Q: What is the target, and where does the binder sit?

A: The target is the protein component of ribonuclease P from Rickettsia peacockii, or possibly one domain of it. The site is a mostly helical surface mixing hydrophobic, polar and charged side chains. Every binding effect and structure discussed here comes from a model, and none is an experimental result.

Q: Here is the target sequence: MSITSLKNQKEFELINKLGKKLHERYFILVIATKLPKIFLESKYNTFLGIKVSRKLSKKAVVRNKIKRRIRHLIRIIVSDSSFKAIKFAMIIIPRKGFEEINFSHLNYELSKVILRNM

And here is the starting 79-residue minibinder: NNEGLSPEEREEREEQREYVERKKRKARMELQILRAKLQPLKSQGDSARNQRAMEKTRKEIRKYLALISGYDRQLRMIQ

Computed backbone of the complex, before any changes:
């Protein structure tokens, strides 16, 4: 699928400024569908940033596990053919309890908020 | 077919196609959400409340499948 990461702090700041901020029970989502030229010129359609606070866990191993789970879920969600012609960027900021939610519930919650705000 | 269409008629036809395609895309996204909704419901057991939620969700899925089918018919007619 056509997904990549936000590359640096400048890209994070840009999406955070342009995006719609949505506060959910398990995460905060910043989603931007009107993208600057640097993203429109990319071969990728989905640009994902992930911010895991040290307040959630002081252990890097745990924070990296959370990041891998988010990347996996987003890859699944955007693999649907309805995303084929859509470019967008997002930042996901997990809240306390994120890693304890089962996969199918989290998939539903992420799918719902992402797809309804495209 | 495009034979004999004025530039204005061709542009209007393309605008209509884009509109229907946008509606179809939105319907497919709602369908994806509904299918994702069933997964946690299936894992939560057999309560009467849970069974009613699953049936409501399945009914909504059928609704969006019918909508998508209708949009596909419209797209074929525009071509």

How do they meet?

A: Through the binder's first helix. Its R25 rests on target I86, M29 on L115 and M118, and I33 among Y108, K112, L115 and R116. Binder A36 and K37 touch target Y108, while P40 meets S104 and H105. Salt bridges join binder R28 to target D80 and binder E30 to target R116, and binder Q32 hydrogen-bonds to the backbone of target I77.

Q: The first step mutates the binder with P40F+A48P. What happens?

A: It outperforms the start in silico and becomes the reference, the design that later steps build on. F40 keeps proline's contacts and also reaches target Y108, while binder S43 gains a hydrogen bond to target S104. P48, in the second helix, has no steady target contact. Added aromatic packing is a plausible cause, though the two mutations are not separated.

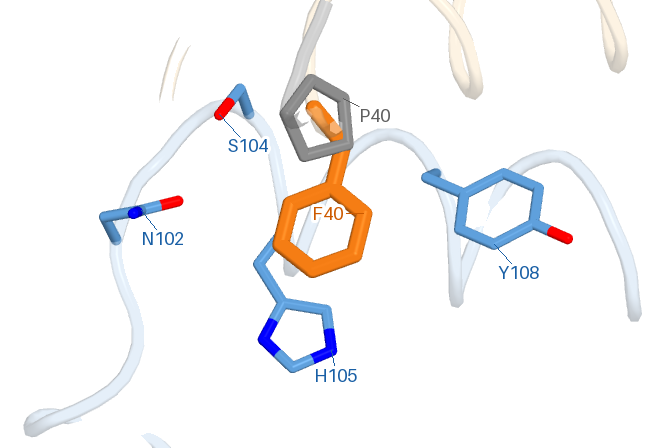
P40F beside target S104, H105 and Y108, with the old side chain gray, the new one orange and target residues blue. Each close-up shows one of several predicted models, with close polar atoms joined by dashes; the description keeps to bonds found in a majority of the models.

Q: What about R25M+R28Q?

A: The ranking is about level, so the reference stays. M25 adds contact with target F83. Q28 gives up the D80 salt bridge and a hydrogen bond to target S81, but still bonds to S82 and also touches F83. New packing may offset the lost polar contacts.

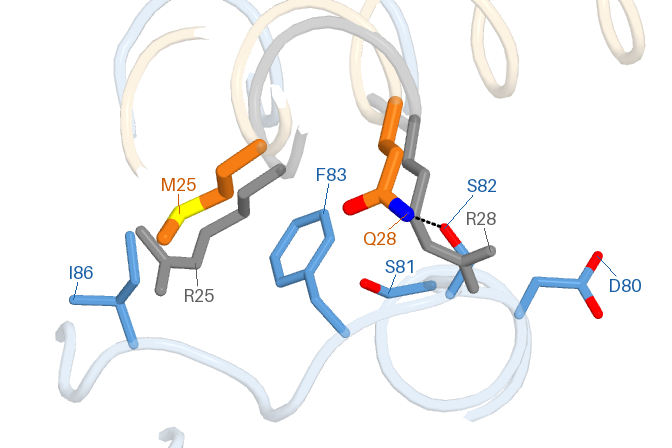
R25M+R28Q near target D80, S81, S82, F83 and I86.

Q: And Q32I+F40Y?

A: Predicted affinity is essentially unchanged, and neither is kept. I32 still lies against target D80 and L115, but its hydrocarbon side chain cannot hydrogen-bond to I77. Y40 touches the same residues as phenylalanine.

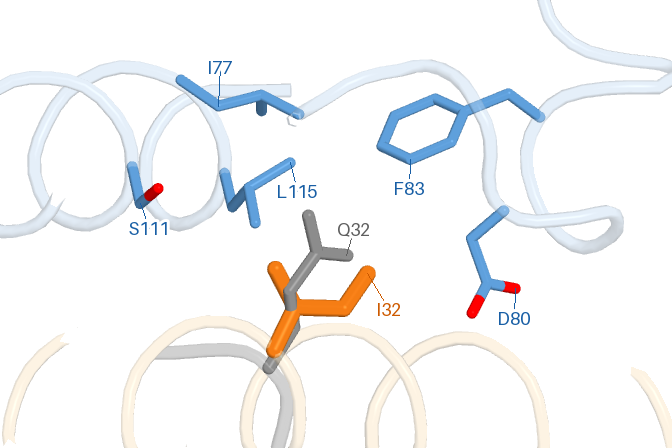
Q32I with target I77, D80 and L115.

Q: How does F40Y+S69A fare?

A: It ranks alongside the reference, which stands. Tyrosine keeps the ring's packing and adds a hydrogen bond to target H105, with no evident benefit. Binder position 69, in the second helix, has no lasting target contact either way.

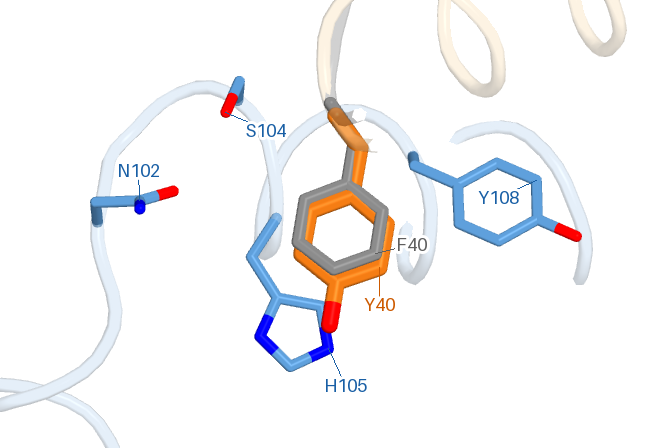
F40Y next to target S104, H105 and Y108.

Q: What does Q32F+M54Q do?

A: It is expected neither to help nor to hurt, and is set aside. F32 spreads onto target F83 and S111 but loses the I77 hydrogen bond, perhaps an even trade. Binder S43 switches its bond from target S104 to N102. Position 54, in the binder's second helix, makes no steady contact.

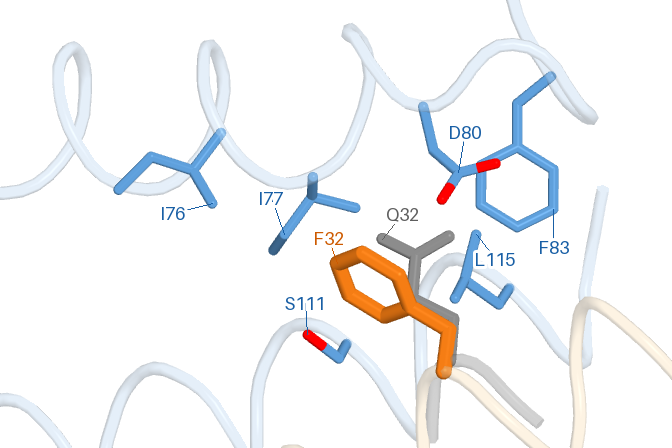
Q32F among target I77, D80, F83, S111 and L115.

Q: What comes of M29F+E30Y?

A: The pair roughly ties with the reference and is not adopted. F29 keeps methionine's contacts with target S82, L115 and M118 and adds F83 and I86. Y30 loses the R116 salt bridge, and binder I33 slips off target Y108 and R116. A gain and a loss may be cancelling.

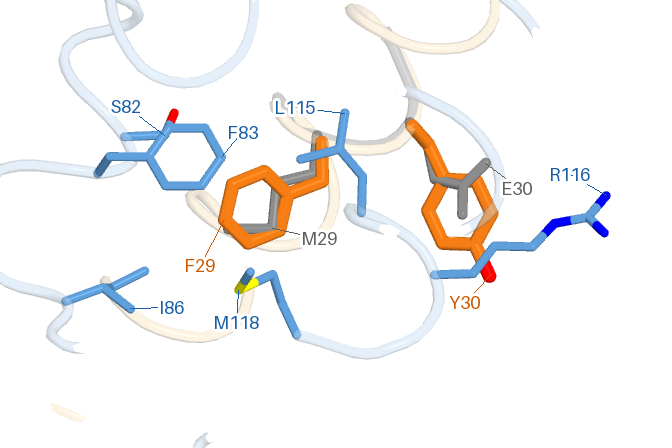
M29F+E30Y with target F83, I86, L115, R116 and M118.

Q: And E18A+Q32I?

A: Predicted affinity holds steady, as does the reference. Binder position 18 has no stable partner on the target. I32 again forfeits the I77 bond, while binder A36 picks up target N107. That bond appears dispensable in this setting.

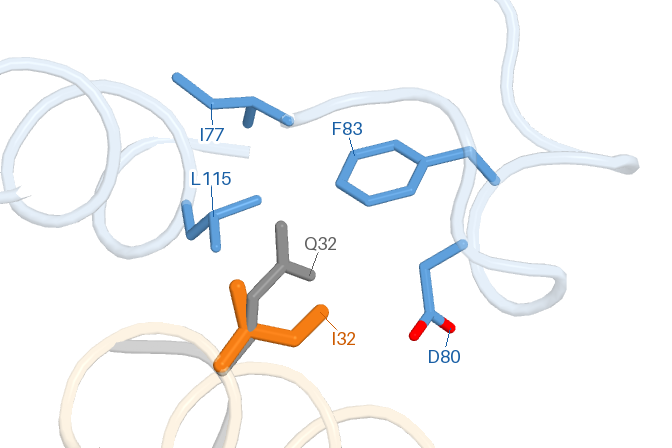
Q32I beside target I77, D80, F83 and L115.

Q: How about M29L+K37Y?

A: It ranks far lower and is dropped. L29 touches target F83 in place of S82, L115 and M118, while Y37 stays on Y108. Binder Q32 loses target D80, I33 loses Y108, and S43 loses its bond to S104. Branched leucine or bulky tyrosine may unsettle how the helix sits, but neither is isolated.

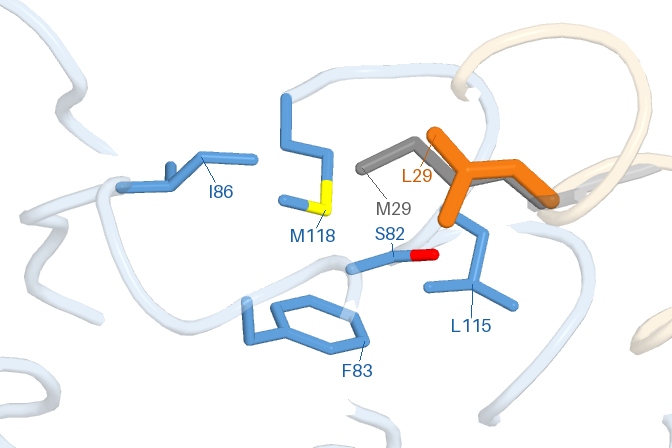
M29L near target S82, F83, L115 and M118.

Q: What happens with E9Q+M29A?

A: Predicted affinity rises slightly, making this the new reference. Binder position 9 has no steady target contact before or after. A29 trades methionine's partners for target F83 alone, as leucine does. The contacts do not explain the gain.

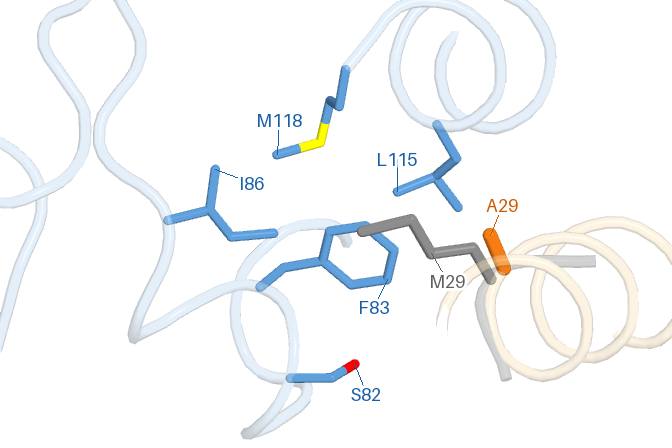
M29A with target S82, F83, L115 and M118.

Q: What does R28Q+F40N give?

A: It underperforms in silico, so the reference stays. Q28 exchanges the D80 salt bridge for a hydrogen bond and packing with target S82. N40 bonds to the backbone of target H105 but no longer reaches Y108, and binder S43 loses its bond. Since R28Q is tolerated in an earlier pair, the missing ring is the likelier cause.

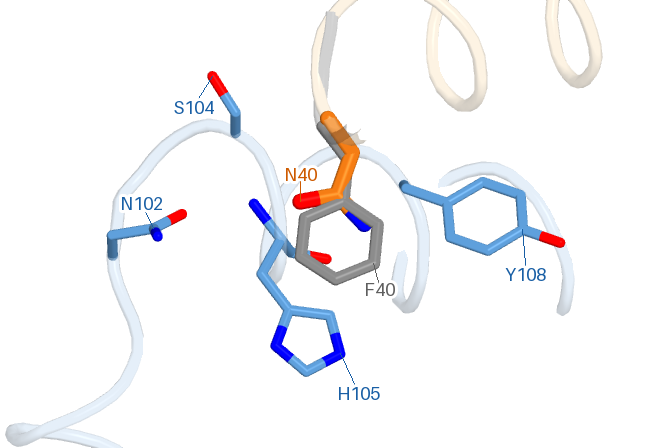
F40N beside target S104, H105 and Y108.

Q: And E30F+Q32I?

A: Predicted affinity falls sharply, and both are discarded. F30 loses the R116 salt bridge and finds no steady partner, and binder I33 also loses R116. I32 gives up the I77 bond while adding target D80 and F83. Q32I is tolerated in earlier pairs, which points toward E30F, though the reference has changed since then.

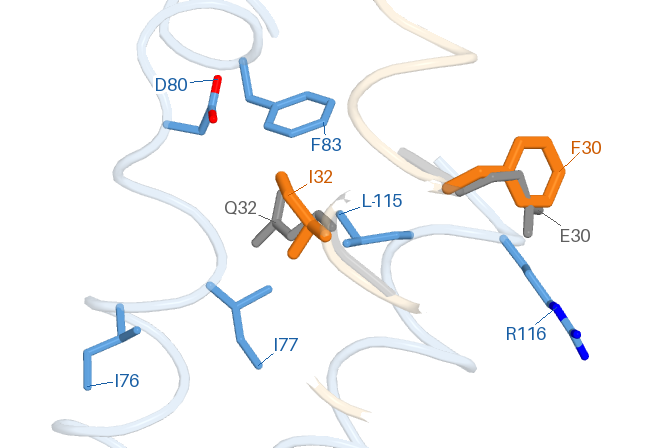
E30F+Q32I near target I77, D80, F83, L115 and R116.

Q: How does A36L+F40Y compare?

A: This step is expected to hurt and is not kept. L36 holds target Y108 but loses N107, while Y40 adds a bond to H105. Farther along, binder A29 leaves target F83 and Q32 loses its I77 bond. Given the earlier ties with F40Y, leucine may be too large for this spot.

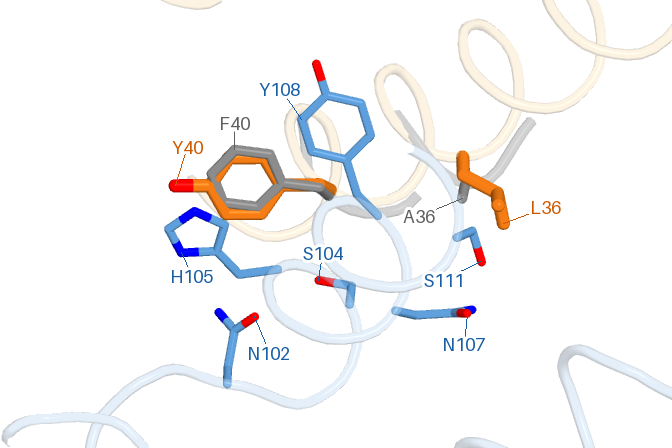
A36L+F40Y with target S104, H105, N107 and Y108.

Q: What about A29M+Q32F?

A: It ranks lower, leaving the reference in place. The restored methionine touches only target F83, without regaining its earlier partners. F32 adds packing on target D80, F83 and S111 at the cost of the I77 bond. The two larger side chains might compete for room around F83.

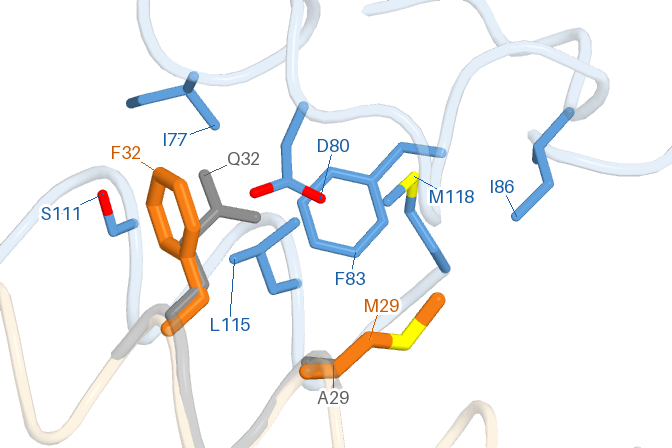
A29M+Q32F among target I77, D80, F83, S111 and L115.

Q: What is the result of A29F+F40Y?

A: It slightly outperforms the reference in silico and replaces it. F29 extends from target F83 to S82, I86, L115 and M118, and binder R25 gains contact with I86. Y40 keeps phenylalanine's partners. A broad ring covering this largely hydrophobic patch is the likelier source of the gain, though the mutations arrive together.

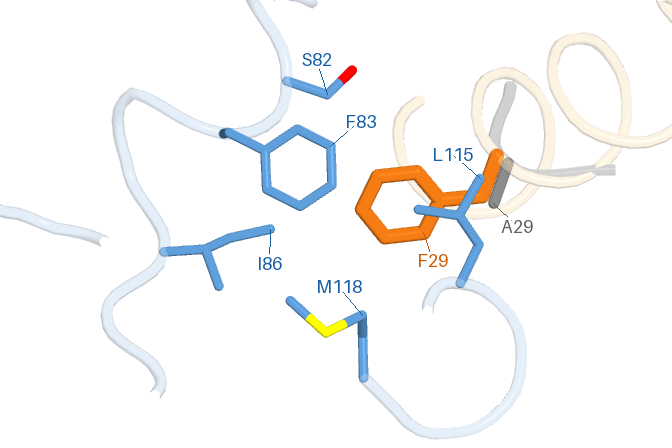
A29F with target S82, F83, I86, L115 and M118.

Q: And F29M+I33E?

A: Predicted affinity falls steeply, and the reference is retained. M29 loses target F83 and I86. E33 loses Y108 and L115 and forms a salt bridge with target R116, while binder E30 loses its own. The new charge seems merely to take over an existing pairing while sacrificing hydrophobic packing.

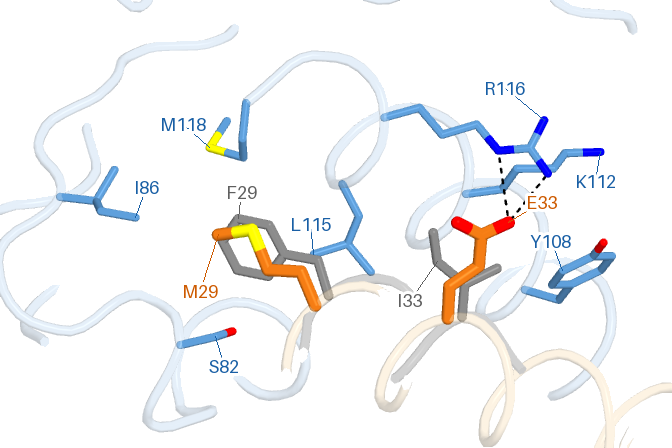
F29M+I33E near target I86, Y108, K112, L115 and R116.

Q: Which design ranks highest overall?

A: The one from the A29F+F40Y step, which ranks far higher than the start. Relative to the starting binder it carries E9Q+M29F+P40Y+A48P.

Its sequence is: NNEGLSPEQREEREEQREYVERKKRKARFELQILRAKLQYLKSQGDSPRNQRAMEKTRKEIRKYLALISGYDRQLRMIQ

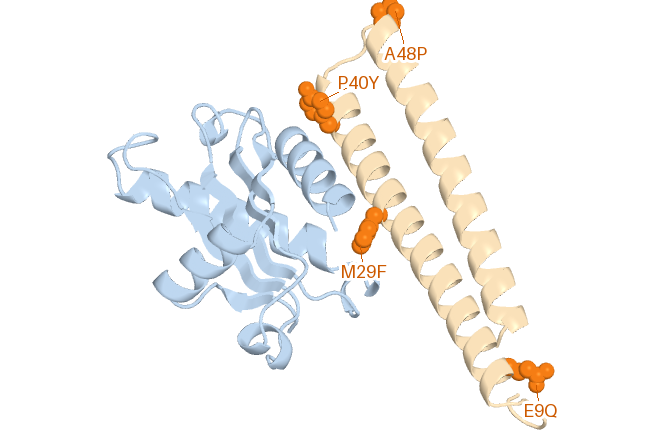
The whole final complex, with the target pale blue, the binder pale orange and side chains that differ from the start as orange spheres.

Q: So what does this target want from a binder?

A: The predictions favor a helix with a hydrophobic face and charged partners alongside. At binder position 40, they favor phenylalanine or tyrosine reaching target Y108, over proline or asparagine. At 29, phenylalanine covers the patch around target F83, I86, L115 and M118, although alanine is also accommodated, so size alone is no guide. Between them, the preferred designs keep a hydrophobic I33 and a small A36.

Among the binder's polar residues, they keep E30 paired with target R116, K37 against Y108, and S43 bonded to S104. Binder R28 and Q32 pair with target D80 and the I77 backbone, and appear replaceable in some settings without clear gain.

The predictions disfavor combinations that put a charge at 33, leucine at 36, or leucine at 29 with tyrosine at 37, and they suggest caution with aromatics at 30. Because every step changes two residues, these preferences for single positions remain inferences.